Mutating a nanobody against MazF

The target is the mRNA interferase MazF from Fastidiosibacteraceae: MIKYLKNSGVYLANLNPNKGSEIGKKRPVIVLTHQSFLDNDISPIFICPLSTQSYDKNQILHVKITERDYLQQDSFALPEQCRSISMTRLEPTLITSITDKERQEIFSKLDLLIGFKENITNF

The starting nanobody, numbered sequentially along its chain, is: QVQLVESVGGLVQPGDSLRLSCAASGPSFRKYLMAWFRQVPGKEREFVSHIADDGTAYYADSVEGRFTISRDSAKRTVYLQMNTLAPEDTAAYYCAAIGVSASASDGDWSVYSWGQGTLVTVSS

A model of the two together, with the target as the first chain:
Amino acid sequence: MIKYLKNSGVYLANLNPNKGSEIGKKRPVIVLTHQSFLDNDISPIFICPLSTQSYDKNQILHVKITERDYLQQDSFALPEQCRSISMTRLEPTLITSITDKERQEIFSKLDLLIGFKENITNF
Amino acid sequence: QVQLVESVGGLVQPGDSLRLSCAASGPSFRKYLMAWFRQVPGKEREFVSHIADDGTAYYADSVEGRFTISRDSAKRTVYLQMNTLAPEDTAAYYCAAIGVSASASDGDWSVYSWGQGTLVTVSS
């Protein structure tokens, strides 16, 4: 159904059901999957959820995403909540696209999470 | 800010069709998701459909396949074509200019503006 997903695009996704510390609900997510996989309808896709809240233990990982287009409020990308989901969880509407700076910051935080932080050469 | 005026609704029979329109005045029509909501007296307003400037549309399950949303940016107008109407579709229909929020609440929209509402009655 959603065949024209954009890398760095923000879409509404249904993240229910969730367990434990997993963020759930219907919320905006950033599509991080490389465009070539999206163009070939590869699923699941890798996403990073947004939240307006950033006051927990993980706030050092959070990346500010400024409001623009249909995203009405400054939000935070939550790299610690990144996951693969079926693209059938997405509404087709492109809400906005993140900037190259925002994307690079998200990847920098993902590097910390997966242990690339110990390898400084990954800058 | 953006002002929204819906067309006159109507009284129709089950199985009939009806088309609503919503004219927008003010700046920045293309910056909004345009939406339709409806409200049965005594119940909360519920989402019906929204459409982006590029024509991408989304529908509540209860109306998908029967209702079609469209927009015309040159005319600053959004439409709702309602087919196969049933008594359950009886409600006040509201046009809205909306955006998306990543708030804690499930399904939150930020509403910039509401129309005045228009009554659609499908006889039982």
């Amino acid at each position: 159904m959603i065949k024209y997903l954009k890398n760095s695009g923000v879409y509404l996704a249904n993240l229910n059901p969730n367990k434990g510390s997993e963020i759930g609900k219907k919320r905006p997510v950033i599509v991080l999957t490389h465009q070539s996989f999206l163009d070939n309808d590869i699923s699941p896709i890798f996403i990073c959820p947004l939240s307006t809240q950033s006051y927990d233990k993980n706030q050092i990982l959070h990346v500010k995403i400024t409001e623009r287009d249909y995203l009405q409020q400054d939000s935070f990308a939550l790299p610690e909540q990144c996951r693969s989901i079926s693209m059938t969880r997405l509404e087709p509407t492109l809400i906005t696209s993140i900037t190259d700076k925002e994307r690079q910051e998200i990847f920098s935080k993902l590097d910390l999470l997966i242990g690339f932080k110990e390898n400084i050469t990954n800058f | 800010q953006v002002q929204l005026v819906e067309s006159v609704g109507g009284l129709v029979q089950p199985g009939d069709s009806l088309r609503l329109s919503c004219a927008a005045s003010g700046p920045s029509f293309r910056k909004y998701l345009m939406a339709w909501f409806r409200q049965v007296p005594g119940k909360e307003r519920e989402f019906v459909s929204h459409i982006a400037d590029d024509g991408t549309a989304y529908y509540a399950d209860s109306v998908e396949g029967r209702f079609t949303i469209s927009r015309d940016s040159a005319k600053r107008t959004v439409y709702l074509q309602m087919n196969t109407l049933a008594p359950e579709d009886t409600a006040a229909y509201y046009c809205a200019a909306i955006g998306v929020s990543a708030s804690a609440s499930d399904g939150d929209w930020s509403v910039y503006s509401w129309g005045q509402g228009t009554l659609v009655t499908v006889s039982s």

Every structure and binding outcome here comes from prediction, not measurement.

1. Problem: In the binder's CDR3, Ala104 makes a backbone hydrogen bond to target Lys25. What does Ala104→Tyr do? Solution: The mutant comes out behind in the prediction, so the starting design remains the incumbent. Tyr104 has no lasting contact, although binder Tyr112 gains a hydrogen bond to target Glu91. The bulky ring may shift the loop away from Lys25.

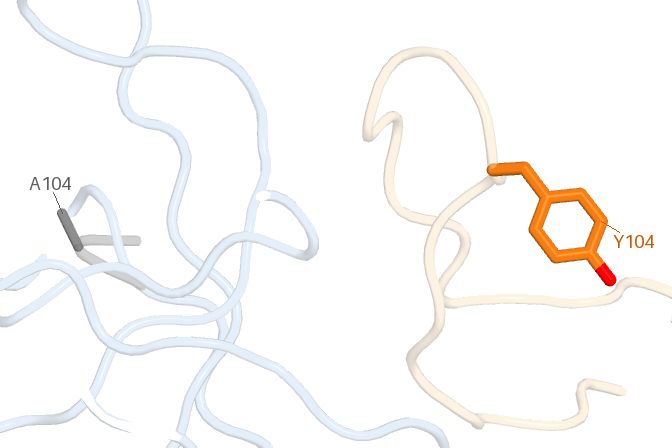
Ala104→Tyr, with the old binder overlaid on the new pose, the old side chain gray and the new orange; target residues, otherwise blue, are too distant to draw. In every panel, a dashed line is a polar contact in that particular model; only those that persist from model to model count as bonds in the text.

2. Problem: Binder Tyr58, in CDR2, rests against target Glu91. How does Tyr58→His fare? Solution: The predicted effect is negative, and the incumbent stays. His58 makes no consistent contact, suggesting that the smaller ring cannot cover the same surface.

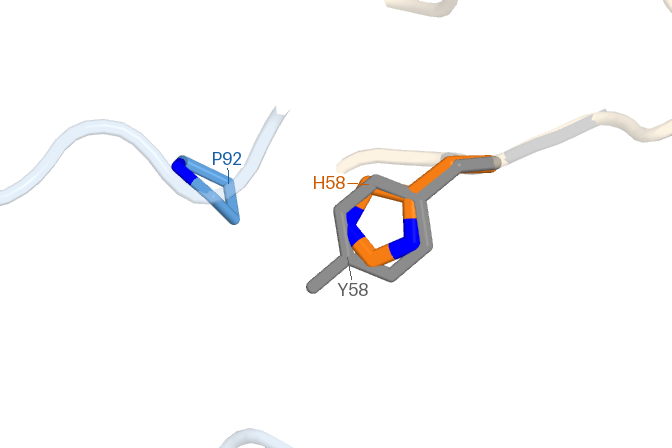
Tyr58→His with target Pro92, the old binder overlaid on the new pose.

3. Problem: Binder Asp53 (CDR2) makes a backbone hydrogen bond to target Tyr70. In CDR3, Ser101 hydrogen-bonds to target Gln73, while Tyr112 bonds to and lies against target Gln72. What follows from combining Asp53→Asn, Ser101→Gly and Tyr112→Arg? Solution: The set is predicted to destabilize the complex and is dropped. Asn53 adds a hydrogen bond to Tyr70, Gly101 only grazes the target, and Arg112 keeps the bond to Gln72 without the packing. Binder Asp108 and Trp109 also gain contacts. The losses at 101 and 112 may outweigh these gains, but no single mutation can be blamed.

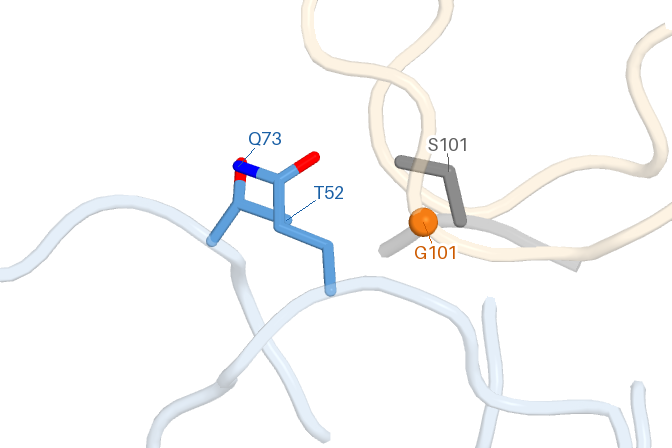
Ser101→Gly with target Thr52 and Gln73.

4. Problem: Binder Ala52, in CDR2, sits against target Tyr70. What is the effect of Ala52→Leu? Solution: The mutant falls far behind the incumbent in the prediction. It cannot be placed reliably on the target, so its contacts are unknown. Perhaps the space beside Tyr70 admits a methyl group but not a branched chain.

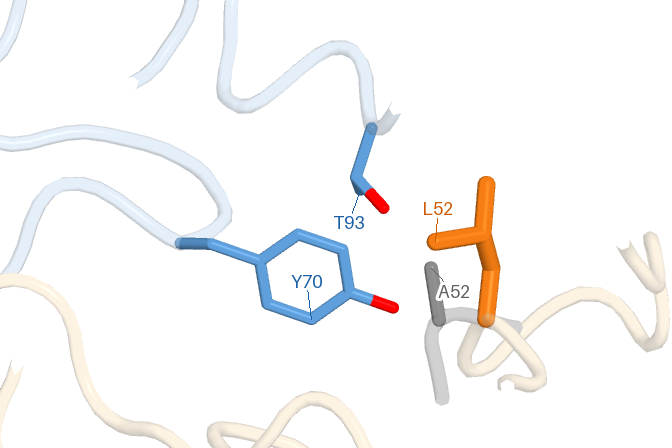
Ala52→Leu with target Tyr70 and Thr93.

5. Problem: Binder Tyr32, in CDR1, only brushes target Tyr70. How does Tyr32→Leu compare? Solution: The predicted effect is strongly negative, and Tyr32 stays. No dependable binding arrangement emerges. The faint original contact does not explain this; the ring may support the binder's own loops.

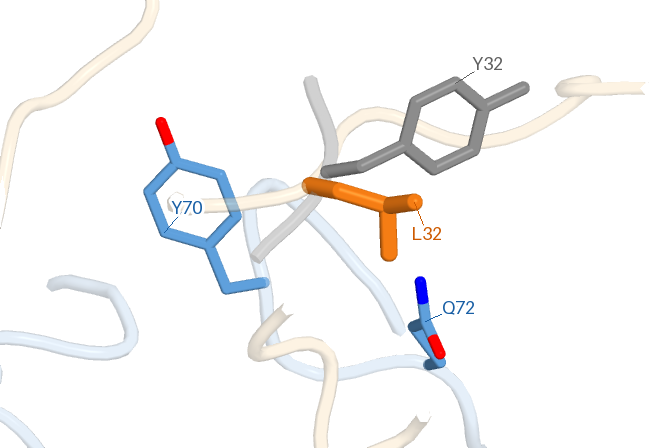
Tyr32→Leu with target Tyr70 and Gln72.

6. Problem: Binder Ser101 hydrogen-bonds to target Gln73. What happens with Ser101→Ala? Solution: This mutation is predicted to destabilize the complex and is set aside. Ala101 touches Gln73 without bonding to it, while binder Trp109 gains a main-chain hydrogen bond with target Lys26. A hydroxyl probably suits the glutamine's amide better than a methyl does.

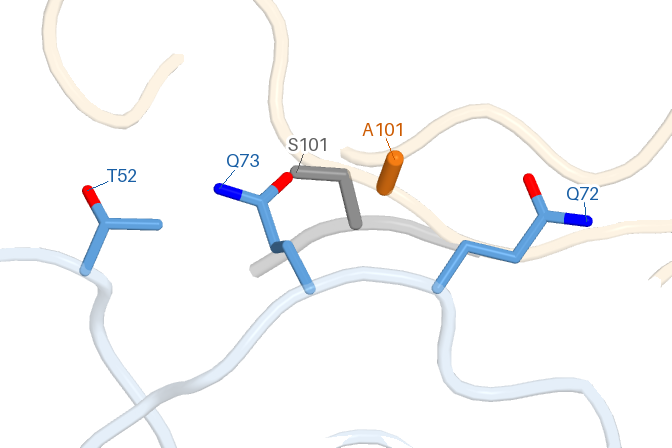
Ser101→Ala with target Thr52, Gln72 and Gln73.

7. Problem: Binder Gly99, in CDR3, lightly touches target Tyr70 and Gln72. What does Gly99→Asp do? Solution: It is predicted to destabilize the complex greatly, so the incumbent stands. The mutant's placement is uncertain. There may be no room for a charged side chain, or the loop may need glycine's backbone freedom.

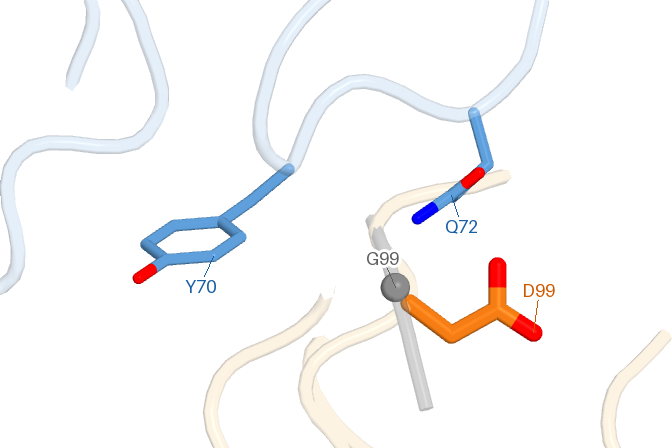
Gly99→Asp with target Tyr70 and Gln72.

8. Problem: Binder Trp109, in CDR3, has no persistent contact with the target. How does Trp109→Tyr fare? Solution: The mutant comes out ahead in the prediction and becomes the incumbent. Tyr109 lies against target Leu12 and hydrogen-bonds to target Glu91. Tyrosine seems to suit this mixed patch, offering a ring to the leucine and a hydroxyl to the carboxylate.

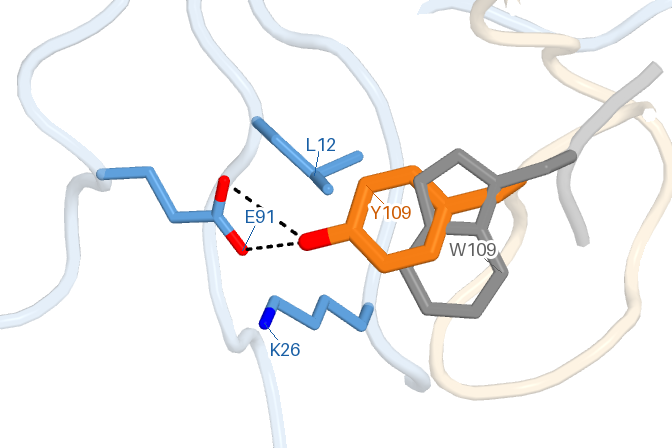
Trp109→Tyr with target Leu12, Lys26 and Glu91.

9. Problem: In this incumbent, binder Ala104 just grazes target Arg27. What comes of Ala104→Ser? Solution: The prediction is essentially unchanged, and alanine stays. Ser104 skims target Lys25, Arg27 and Gln53, apparently small enough to fit but without a firm partner for its hydroxyl.

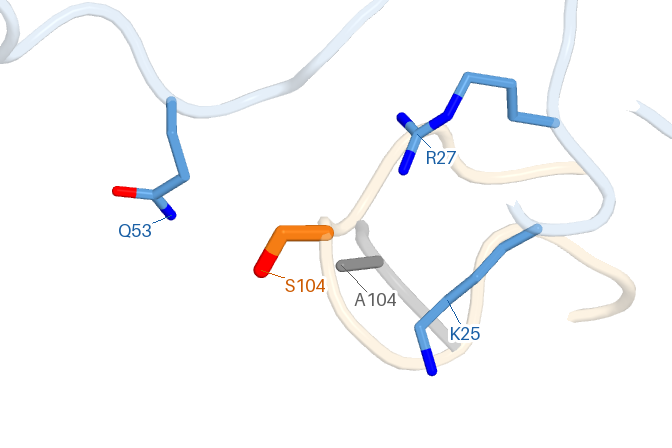
Ala104→Ser with target Lys25, Arg27 and Gln53.

10. Problem: Binder Asp108, in CDR3, makes marginal contact with target Lys26. What is the effect of Asp108→Gly? Solution: The predicted effect is positive, and Gly108 joins Tyr109 in the incumbent. The glycine only brushes target Leu12 and Lys26, but Tyr109 now also packs against target Glu91. Removing the side chain may let the neighbouring ring settle closer.

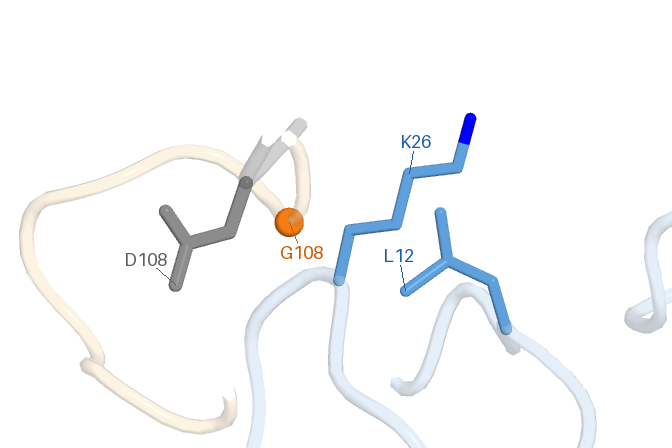
Asp108→Gly with target Leu12 and Lys26.

11. Problem: Binder Tyr58 rests on target Glu91 and Pro92, and binder Gly108 grazes target Leu12 and Lys26. Binder Tyr109 packs against Leu12 and Glu91, hydrogen-bonding to the latter. What do Tyr58→Trp, Gly108→Val and Tyr109→Gln do together? Solution: They come out behind in the prediction and are not kept. Trp58 adds a hydrogen bond to Glu91, Val108 packs against Leu12 and Lys26, and binder Val100 reaches Leu12. However, Gln109 loses hold of the target, and binder His50 loses its bond to Glu91. Those losses plausibly dominate, though the mutations cannot be separated.

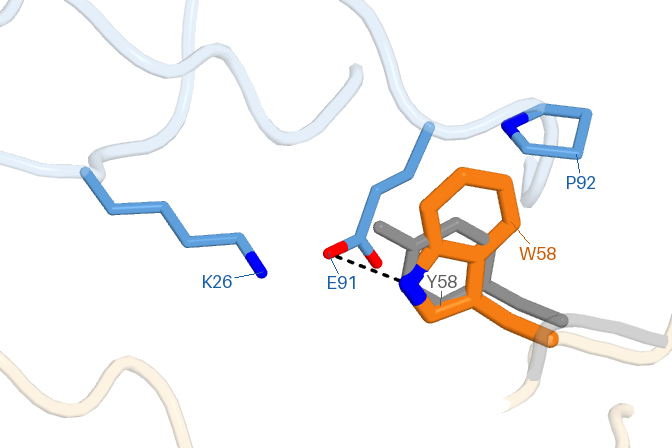
Tyr58→Trp with target Lys26, Glu91 and Pro92.

12. Problem: Binder Leu33 (CDR1) lies against target Tyr70, binder Thr56 (CDR2) against target Pro92 and Thr93, and binder Gly107 (CDR3) skims target Lys26. How does a mutant with Leu33→Ala, Thr56→Tyr and Gly107→Glu compare? Solution: Its predicted effect is strongly negative, leaving the incumbent in place. All three new residues make only faint contact, and binder Tyr109 stops packing against target Glu91. Binder Arg30 gains a salt bridge to target Glu67 and contacts with target Gln72. Lost packing is a likely cause, but no one mutation is isolated.

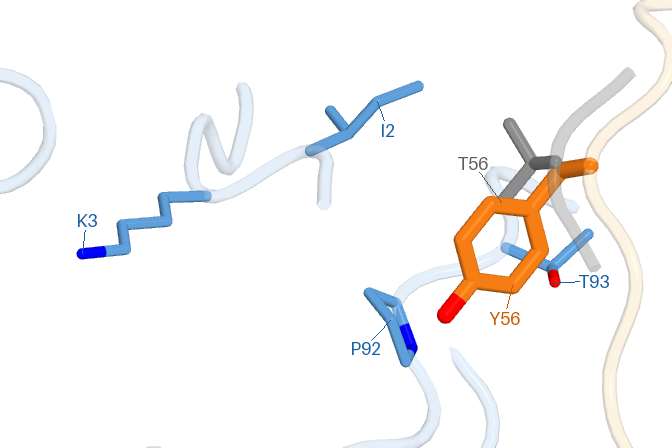
Thr56→Tyr with target Ile2, Lys3, Pro92 and Thr93.

13. Problem: Binder Lys31, in CDR1, lightly touches target Asp69 and Tyr70. What does Lys31→Arg do? Solution: The mutant draws level in the prediction and is not adopted. Arg31 touches the same pair just as lightly, so exchanging one positive side chain for another seems to add little here.

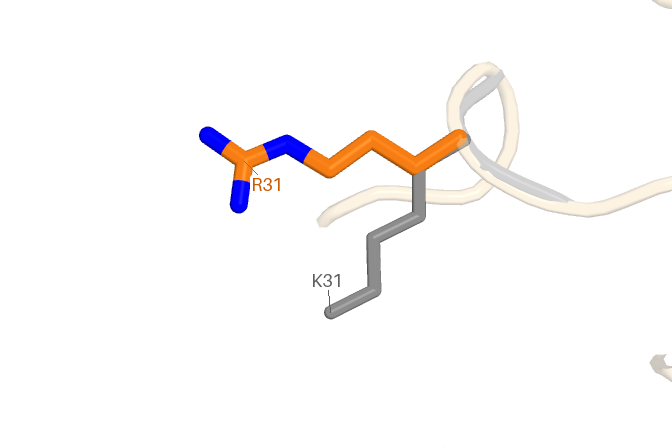
Lys31→Arg, with no target residue near enough to draw.

14. Problem: With Gly108 in place, binder Ala104 brushes target Lys25. How does Ala104→Ser fare in this setting? Solution: The predicted effect is neutral, and the incumbent stays. Ser104 has no lasting contact, so its hydroxyl again appears to go unused.

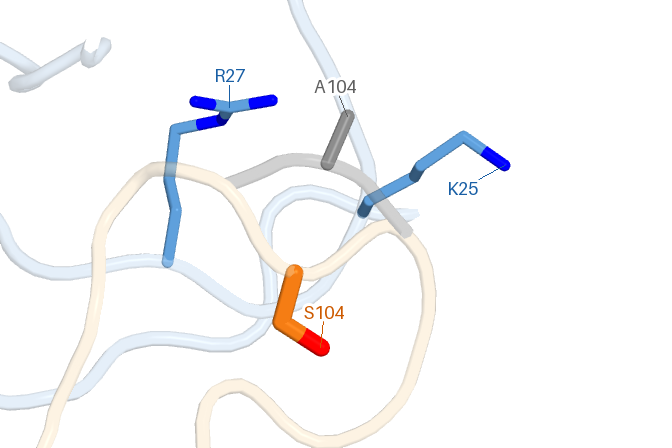
Ala104→Ser with target Lys25 and Arg27.

15. Problem: Binder Thr56 sits against target Pro92 and Thr93. What follows from Thr56→Val? Solution: Predicted stability is about the same, and threonine is retained. Val56 keeps the packing against Pro92 but not Thr93. The similar branched shape probably matters more than the hydroxyl.

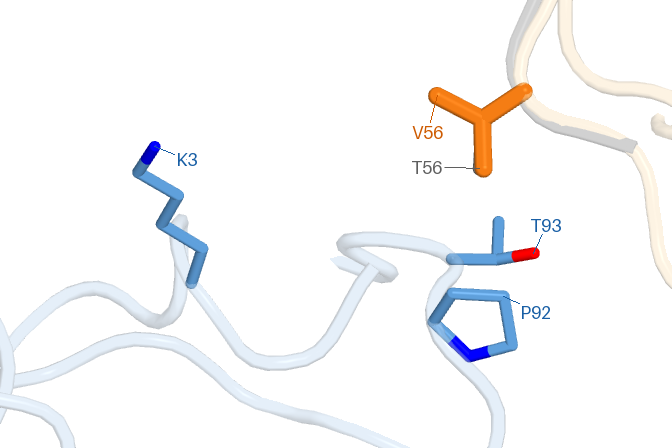
Thr56→Val with target Lys3, Pro92 and Thr93.

16. Problem: Binder Asp53 makes a backbone hydrogen bond to target Tyr70. What does Asp53→Asn do alone? Solution: It roughly ties with the incumbent in the prediction and is not carried forward. The bond persists, as expected of one made by the backbone. Binder Ser101 loses its hydrogen bond to target Gln73 at no evident cost, so that bond alone may not explain the preference for serine.

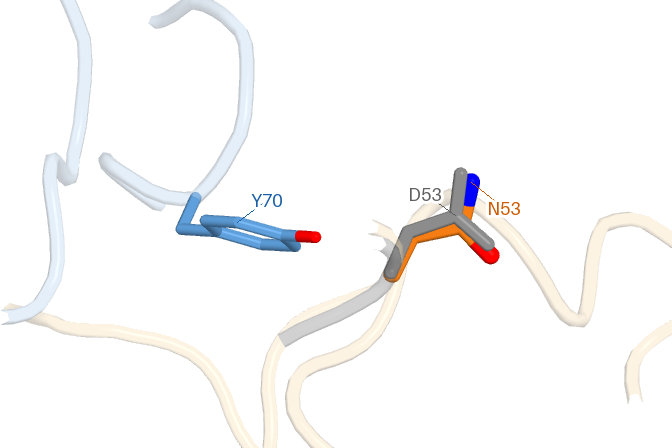
Asp53→Asn with target Tyr70.

17. Problem: Binder Lys31 grazes target Asp69 and Tyr70, and binder Gly107 grazes target Lys26. In CDR3, Val100 packs against target Pro28 and Ile95 and shares main-chain hydrogen bonds with target Tyr70 and Gln72. What do Lys31→Arg, Val100→Phe and Gly107→Pro do together? Solution: The combination is predicted to stabilize the complex and becomes the incumbent. Arg31 packs against both its neighbours, forming a salt bridge with Asp69 and a hydrogen bond to Tyr70. Phe100 keeps the main-chain bonds and spans target Leu12, Tyr70, Thr93 and Ile95, while Pro107 lies along target Lys25, Lys26 and Arg27. Binder Arg30 gains bonds to target Glu67 and Gln72, and binder Ala104 to target Thr52. The phenyl ring may fill a largely hydrophobic patch while proline steadies the loop. Lys31→Arg alone is neutral, so the gain seems to need at least one of the other mutations.

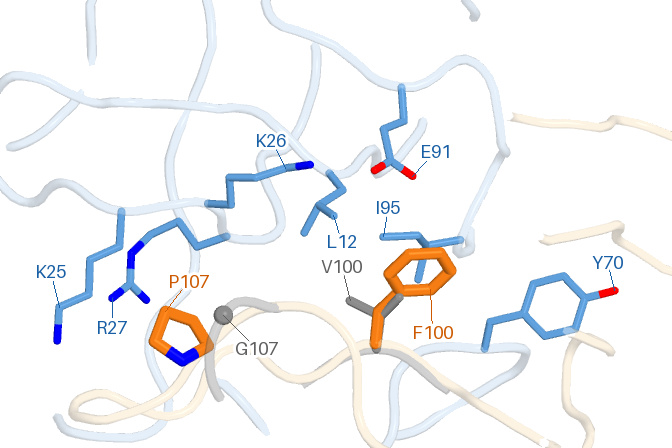
Val100→Phe and Gly107→Pro with target Leu12, Lys25, Lys26, Arg27, Tyr70, Glu91 and Ile95.

The best design overall carries Lys31→Arg, Val100→Phe, Gly107→Pro, Asp108→Gly and Trp109→Tyr. It comes out far ahead of the start in the prediction, with a confidently modelled interface.

Its sequence is: QVQLVESVGGLVQPGDSLRLSCAASGPSFRRYLMAWFRQVPGKEREFVSHIADDGTAYYADSVEGRFTISRDSAKRTVYLQMNTLAPEDTAAYYCAAIGFSASASDPGYSVYSWGQGTLVTVSS

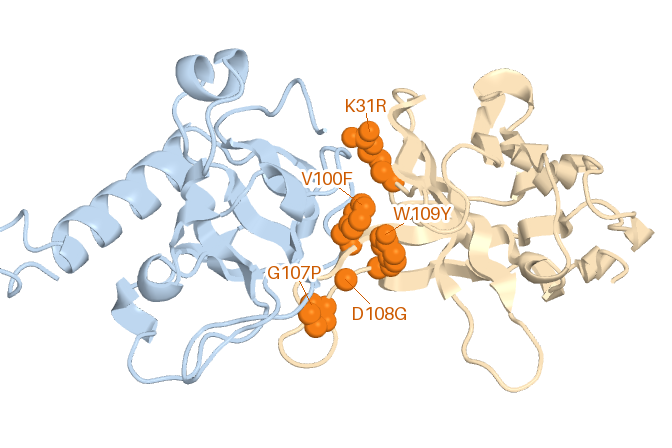
The final complex, with the target pale blue, the binder pale orange and the side chains that differ from the start as orange spheres.

Against this target, the predictions favor a CDR3 that combines main-chain hydrogen bonds with well-placed rings. Binder positions 100, 102 and 108 pair with the target's backbone. Tyrosine at 109 bridges target Leu12 and Glu91, with glycine preferred to aspartate at 108, serine favored at 101 and a small residue at 104. Phe100, Pro107 and Arg31 are favored as a group, and in that design binder Arg30 and Arg31 meet the target's acidic Glu67 and Asp69.

The predictions also favor keeping binder Leu33 and Ala52 against target Tyr70, and binder His50, Tyr58 and a small branched residue at 56 around target Glu91 and Pro92. They argue against bulk at binder positions 52 and 104, histidine at 58, leucine at 32 and aspartate at 99. The last two suggest that a residue can matter greatly while hardly contacting the target.